# Designing a minibinder for an N-acetyltransferase domain-containing protein

The target is an N-acetyltransferase domain-containing protein from the Microgenomates group.

Target sequence: MLGKIRQVKPGEAGLLRSIRLALVKENPRTFGILYETERRKPLKYFEDDIKKFSGSDSAIFFLEINGQIVGMAKVGRYDKKDLRTGYLSSMGVLKKYQGQGWGEKLLAFRLEWIRKNTKFKRVLMIIVDGNERMTKLAHKHGFSMISRGSFYRIPNTKFELKL

Starting binder sequence: MSREEKRELLLDILEAITKGQDKANAEGDYELWSKLEDMKFELMKLIDKEGFGPFEAVREVYKRMKQ

Structure prediction before any mutation:
């Protein structure tokens, strides 16, 4: 089983839409959006999303296993006006491929990409409360909790890694 | 306005925006779709602030639209 992580290319909006819909369908609570909402988004939305995440300090990544897109993750700025703070978002792996360490590999890949390609001085990540596996991975990789919050009454915790 | 009347008003607005987005999509008007998405986001914050449950509100609207 050959797996690789690669950056999304221009022209792959259809693939991005497909993996996003599959991930949201499997775990809407983690993504904070309903499948019905996501499926109504036009293809142009995903084309623009790829453009938005094609800068010098932003990227969308696919996880490919045996040539199939089975996961994704994003890196970008937490706040457009803050050039020094990165944000890890939109990470997911299809349930069939979970429990094989791909979540940690996506995290590690994004941190390495950030160190090689950006001038970020810290990285933020928001994890839904109760996601013990991702919380343990965040601590393992040096993140610390900095605040608590919620999205649509789903509690979450913001984590920070100083680079 | 009663709490139930306020809830119904906000759901009616959410439904109208959602239907508008479906029509904008069908006509290829992404600019309108995107502006309606911004409005929907602000409405969802208001629904949350009023305590009605934003996910529940969206589910209810989609049920109504399915018939």

All structures and binding outcomes here are computed predictions, not measurements.

1. Problem: What happens when the starting binder, the first parent, receives Asn25Phe in helix 1 and Val58Ile in helix 3?

Solution: The predicted loss is large, and the variant has no reliable docking position. In the parent, Asn25 hydrogen-bonds to the backbone of target Arg40 and rests against Pro42, while Val58 touches target Leu34. A phenylalanine side chain cannot form that bond, a plausible cost, though neither change is tested alone.

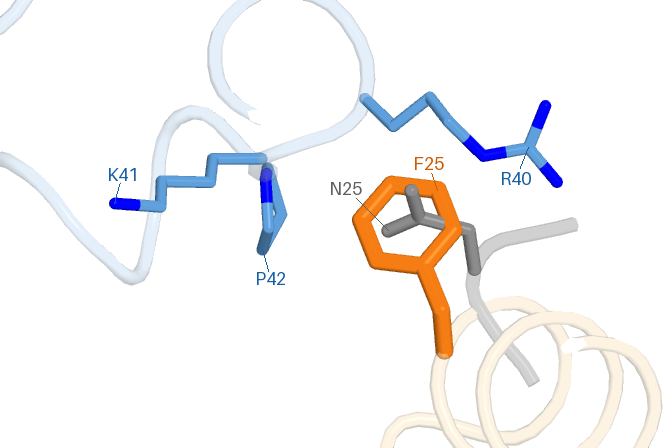
Asn25Phe beside target Arg40, Lys41 and Pro42, with the old side chain gray, the new one orange and target residues blue. Only one of the repeated predictions is pictured each time, with dashes for its possible hydrogen bonds; the text follows the consensus of the predictions, so the two can differ.

2. Problem: How does the binder fare with Tyr30His in helix 2 and Phe55Tyr in helix 3?

Solution: The modelled interaction gets much weaker, with no dependable placement. The parent's Tyr30 lies against target Pro42, Lys44 and Tyr45 and hydrogen-bonds to Asp48. Its Phe55 nestles among target Gly32, Ile33, Leu34, Tyr152 and Ile154. Histidine has less reach, and the hydroxyl added at 55 may suit those largely nonpolar surroundings poorly.

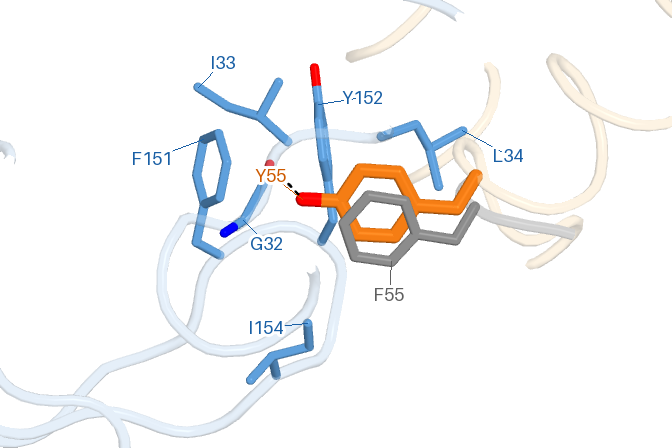
Phe55Tyr with target Gly32, Ile33, Leu34, Phe151, Tyr152 and Ile154.

3. Problem: What follows from Tyr30Phe and Met44Tyr, both in helix 2?

Solution: Predicted affinity is lower. Binder Phe30 keeps the packing against target Pro42, Lys44 and Tyr45 but, lacking a hydroxyl, loses the bond to Asp48. Binder Tyr44 meets target Tyr152 as methionine did. The missing bond is the visible difference, although the new ring at 44 may also contribute.

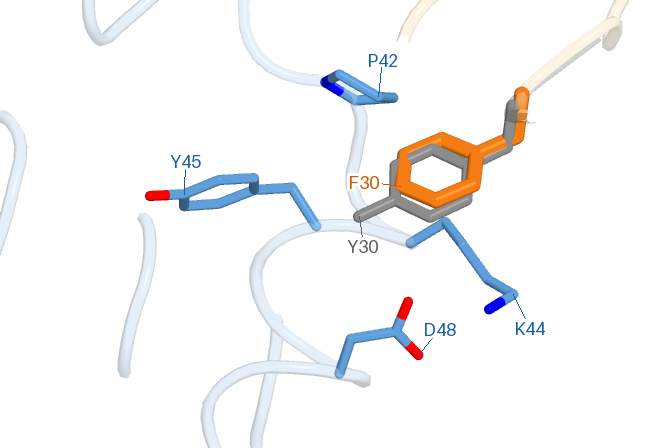
Tyr30Phe with target Pro42, Lys44, Tyr45 and Asp48.

4. Problem: What do Asn25Phe, Glu37Tyr and Phe55Asn do together?

Solution: They bring a large predicted loss and leave the binding position unresolved. The parent's Glu37, in helix 2, only grazes target Lys41. The other changes look more costly, removing the hydrogen-bonding group at 25 and putting a polar amide where Phe55 covered nonpolar target surface.

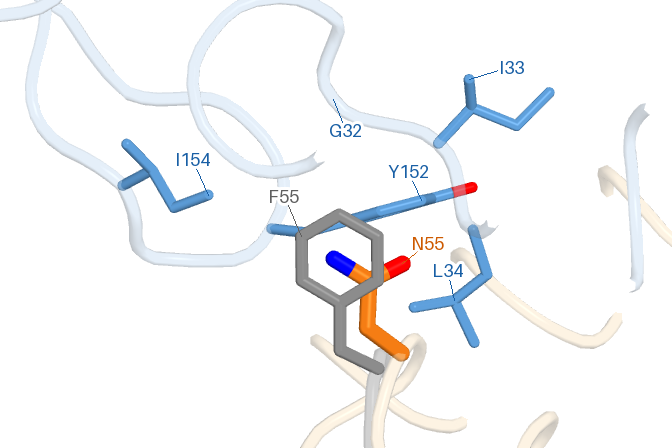
Phe55Asn, overlaid on the parent's pose, with target Gly32, Ile33, Leu34, Tyr152 and Ile154.

5. Problem: How does the parent respond to Tyr30Leu and Val58Asp?

Solution: Predicted affinity falls sharply, and no convincing complex emerges. Leucine lacks the ring and hydroxyl that binder Tyr30 offers target Tyr45 and Asp48. Aspartate brings a charge to where Val58 met the target's hydrophobic Leu34, which is probably unfavorable too.

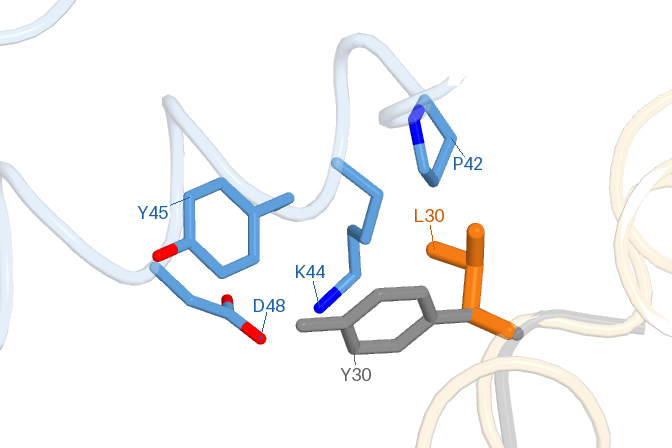
Tyr30Leu, overlaid on the parent's pose, with target Pro42, Lys44, Tyr45 and Asp48.

6. Problem: What results from Asp48Asn in helix 2 with Phe55Ser and Tyr62Asn in helix 3?

Solution: The modelled interaction is far weaker, and its geometry is uncertain. The parent's Asp48 only brushes target Tyr152 and Arg153, but its Tyr62 lies along target Glu36, Thr37 and Arg40, hydrogen-bonding to Thr37. Exchanging the rings at 55 and 62 for small polar groups likely strips helix 3 of much of its packing.

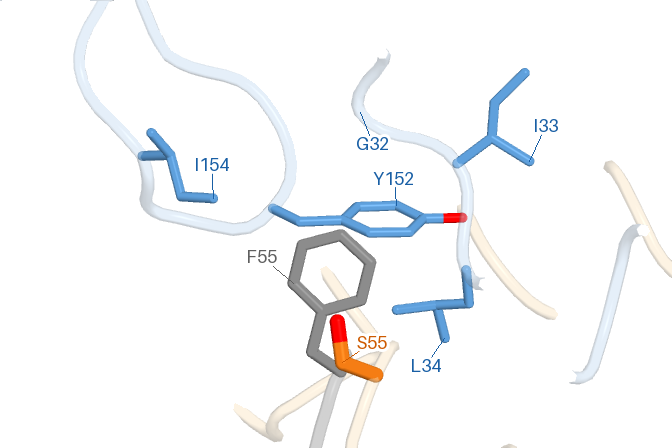
Phe55Ser with target Gly32, Ile33, Leu34, Tyr152 and Ile154.

7. Problem: Do Asn25Glu and Tyr62Val help or hurt?

Solution: The predicted loss is severe, with no trustworthy binding arrangement. Glutamate cannot donate a hydrogen bond to the backbone of target Arg40 as asparagine can, and valine's side chain cannot bond to target Thr37. Either could matter.

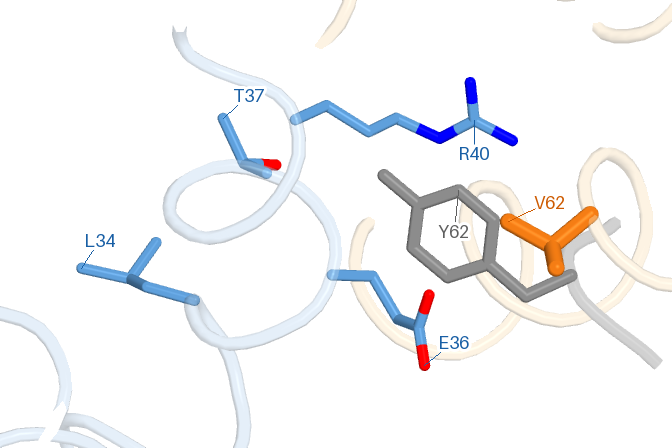
Tyr62Val with target Leu34, Glu36, Thr37 and Arg40.

8. Problem: What comes of Lys45Asp and Asp48Asn in helix 2, combined with Phe55Leu?

Solution: This round gives a predicted gain and becomes the parent. Binder Lys45 had no stable contact, whereas Asp45 hydrogen-bonds to target Tyr152, and binder Asn48 now sits firmly against that residue. Leu55 stays on target Tyr152 and Ile154 but gives up Gly32, Ile33 and Leu34. Closer engagement of Tyr152 may outweigh that sacrifice, though no single change can be credited.

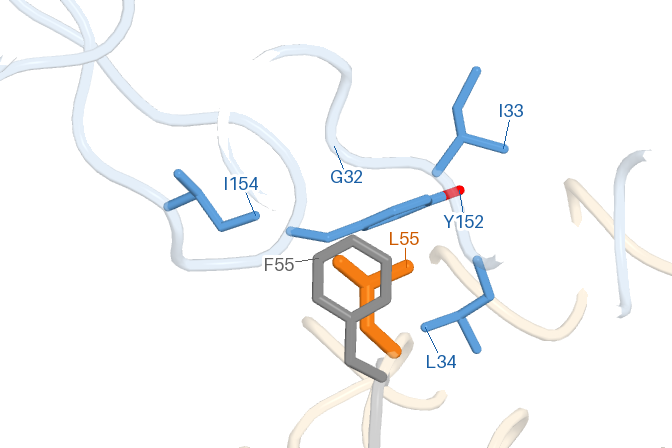
Phe55Leu with target Gly32, Ile33, Leu34, Tyr152 and Ile154.

9. Problem: What is the effect of Leu55Val and Val58Ala in helix 3?

Solution: The modelled interaction gets weaker. Binder Val55 keeps target Tyr152 but trades Ile154 for Ile33. Ala58 also meets Ile33, where valine had only skimmed Thr37. Binder Asp45 loses its bond to target Tyr152, suggesting that the shorter side chains let the binder shift.

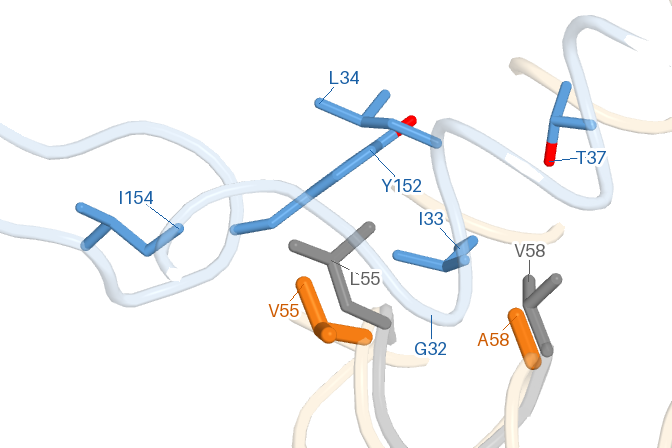
Leu55Val and Val58Ala with target Gly32, Ile33, Leu34, Thr37, Tyr152 and Ile154.

10. Problem: How do Asn25Gln, Phe41Tyr in helix 2 and Gly51Glu in the following loop turn out?

Solution: The result is a predicted loss. Binder Gln25, perhaps too long, keeps target Pro42 but misses the Arg40 backbone. Position 51 loses its backbone bond to target Arg153, and Leu55 leaves target Ile154. Firmer contact from binder Tyr41 to target Tyr152 and a new backbone bond between Asn48 and target Arg153 apparently do not compensate.

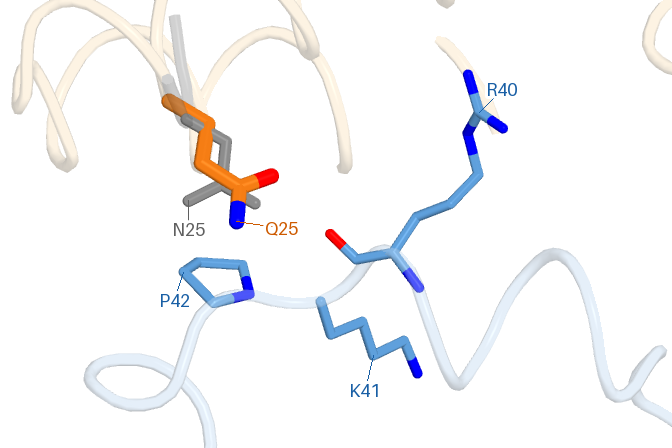
Asn25Gln with target Arg40, Lys41 and Pro42.

11. Problem: What happens with Met44Phe and the loop change Phe52Glu?

Solution: Predicted affinity is much lower. Binder Phe44 still meets target Tyr152, and position 52 remains marginal to target Arg153. However, binder Leu55 loses both target Tyr152 and Ile154. A rigid ring at 44 may disturb neighboring packing that flexible methionine allows, which would also fit round 3.

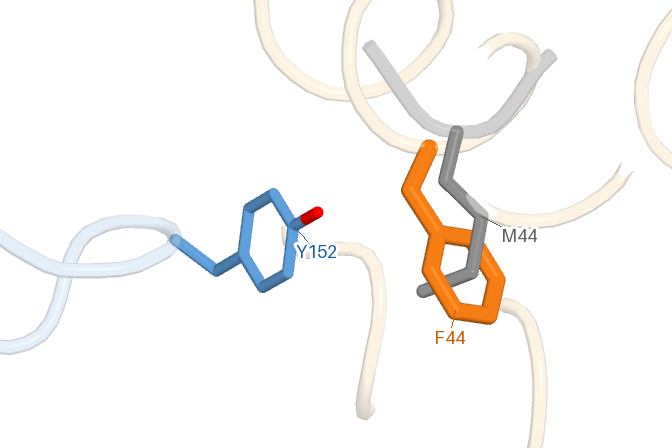
Met44Phe with target Tyr152.

12. Problem: How does the binder fare with the loop changes Ser2Thr and Gly53Asn, plus Arg59Ala in helix 3?

Solution: Predicted affinity is higher, and all three are carried forward. Binder Asn53 leans on target Arg153, which glycine hardly reached, and Asn48 gains a hydrogen bond to it. Arg59 had no stable contact in this parent, but Ala59 touches target Ile33, as Tyr62 now does. A smaller residue may let helix 3 approach more closely. Position 2 makes no lasting contact either way.

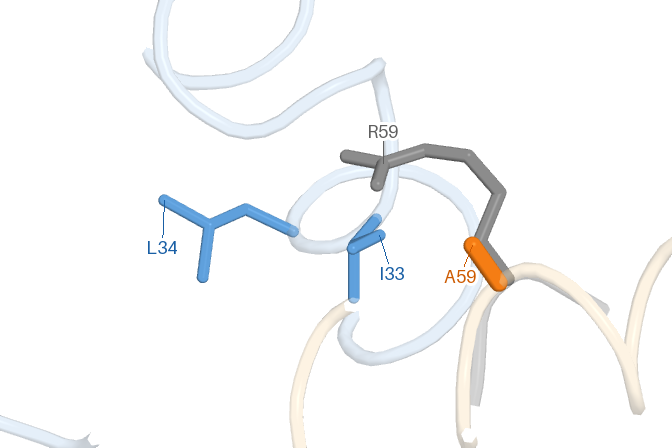
Arg59Ala with target Ile33 and Leu34.

13. Problem: What follows from Met44Phe, Ala59Ser and Tyr62Arg?

Solution: A large predicted loss follows, without a credible docked structure. Binder position 44 again presents a ring to target Tyr152, and serine makes the contact with target Ile33 more polar. Replacing Tyr62 with arginine puts a positive charge near target Arg40, possibly causing repulsion.

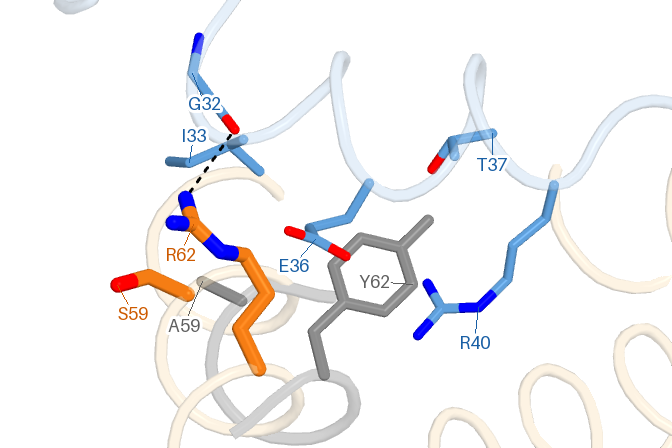
Tyr62Arg and Ala59Ser with target Gly32, Ile33, Glu36, Thr37 and Arg40.

14. Problem: What do Thr18Gln in helix 1, Tyr30Thr and Asp45Phe do?

Solution: The modelled interaction weakens greatly, and the binder finds no clear position. The parent's Thr18 is peripheral to target Arg40. More likely costs are losing Tyr30's ring against target Pro42, Lys44, Tyr45 and Asp48, and losing Asp45's bond to target Tyr152.

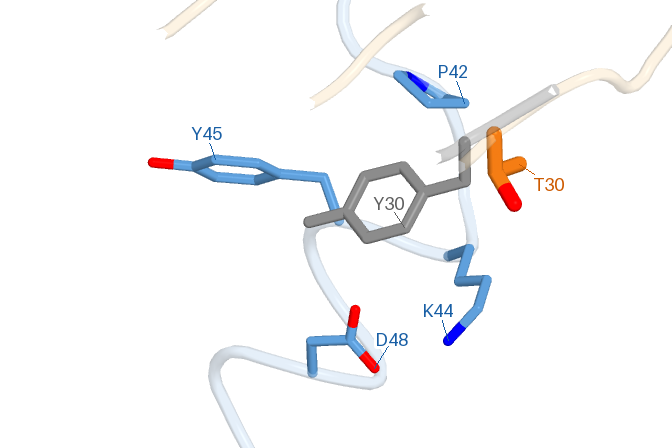
Tyr30Thr with target Pro42, Lys44, Tyr45 and Asp48.

15. Problem: How does the parent respond to Thr18Asp and Leu55Val?

Solution: Predicted affinity drops steeply. Despite its opposite charge, binder Asp18 stays as marginal to target Arg40 as threonine was. Val55 touches target Ile33 instead of Tyr152 and Ile154. As in round 9, valine seems too short to reach Ile154.

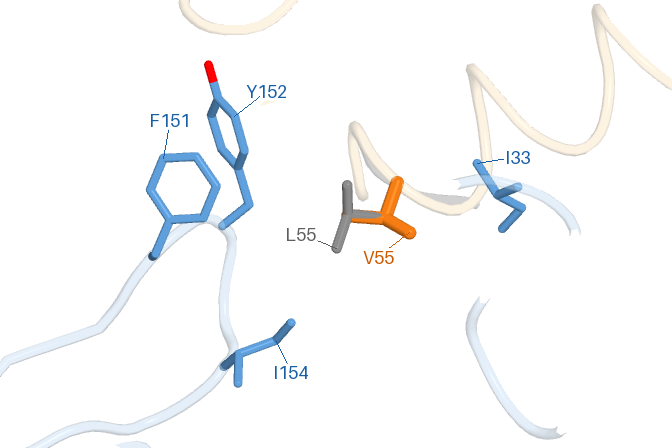
Leu55Val with target Ile33, Phe151, Tyr152 and Ile154.

16. Problem: What results from Phe41Ala and Tyr62Trp?

Solution: The predicted loss is large. Binder position 41 only brushes target Tyr152 before and after. Trp62 keeps target Glu36 and Arg40 but loses Ile33 and Thr37, including the hydrogen bond, although Leu55 picks up Ile33. Tyrosine's shape and hydroxyl appear to matter more than aromatic bulk.

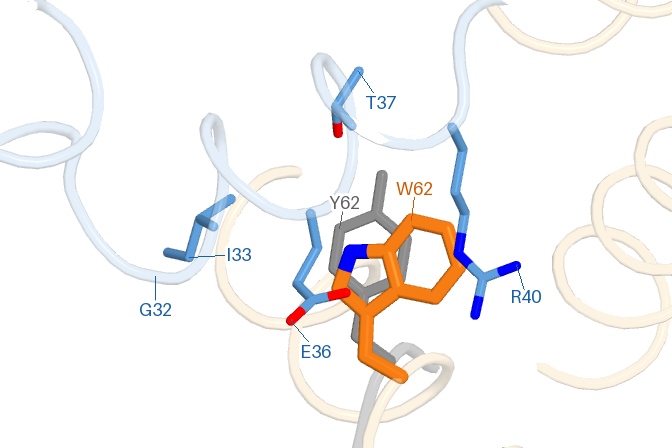
Tyr62Trp with target Gly32, Ile33, Glu36, Thr37 and Arg40.

17. Problem: What comes of Phe41Asn and Val58Leu?

Solution: The modelled interaction gets stronger, and both changes are kept. Binder Val58 only skimmed target Ile33 and Thr37, whereas the longer Leu58 rests on Leu34. Binder Tyr62 also gains Leu34, while it and Ala59 leave Ile33. Tyr30 loses packing against target Asp48 but hydrogen-bonds to it. Asn41 remains peripheral to target Tyr152, so better coverage of Leu34 is the likelier, though unisolated, explanation.

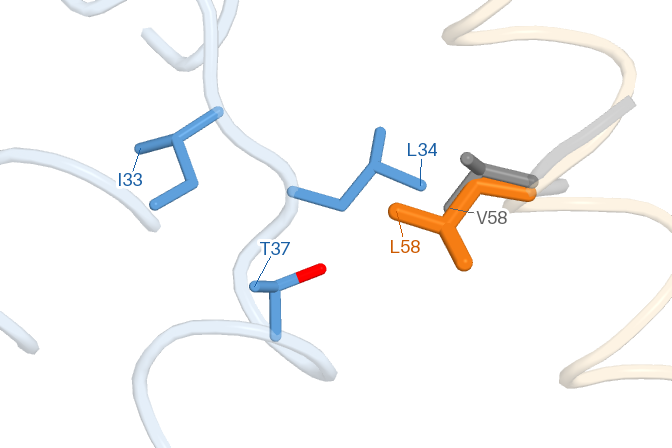
Val58Leu with target Ile33, Leu34 and Thr37.

Round 17 gives the best design, with a confidently modelled interface and much higher predicted affinity than the start. It carries Ser2Thr, Phe41Asn, Lys45Asp, Asp48Asn, Gly53Asn, Phe55Leu, Val58Leu and Arg59Ala.

Final binder sequence: MTREEKRELLLDILEAITKGQDKANAEGDYELWSKLEDMKNELMDLINKEGFNPLEALAEVYKRMKQ

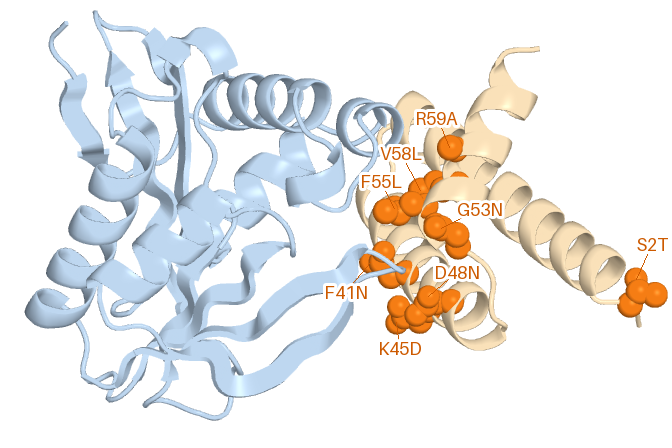
The final complex, with the target pale blue, the binder pale orange and side chains that differ from the start as orange spheres.

Along the target's stretch from Glu36 to Asp48, the predictions favor aromatic packing secured by polar bonds. Binder Tyr30 and Trp33 cover target Pro42 and Tyr45, while Tyr30, Tyr62 and Asn25 hydrogen-bond to target Asp48, Thr37 and the Arg40 backbone, respectively. Binder Asp22 and Lys66 form salt bridges with target Arg40 and Glu36.

Around target Tyr152 and Arg153, they favor binder Met44 and Pro54 for packing, with compact polar residues at 45, 48 and 53. Leucines at binder positions 55 and 58 suit the target's hydrophobic Ile154 and Leu34.

Because changes always come in groups, the cautions are inferences. The predictions argue against replacing binder Asn25, Tyr30 or Tyr62, placing a ring at 44, or putting short or polar side chains at 55 and 58.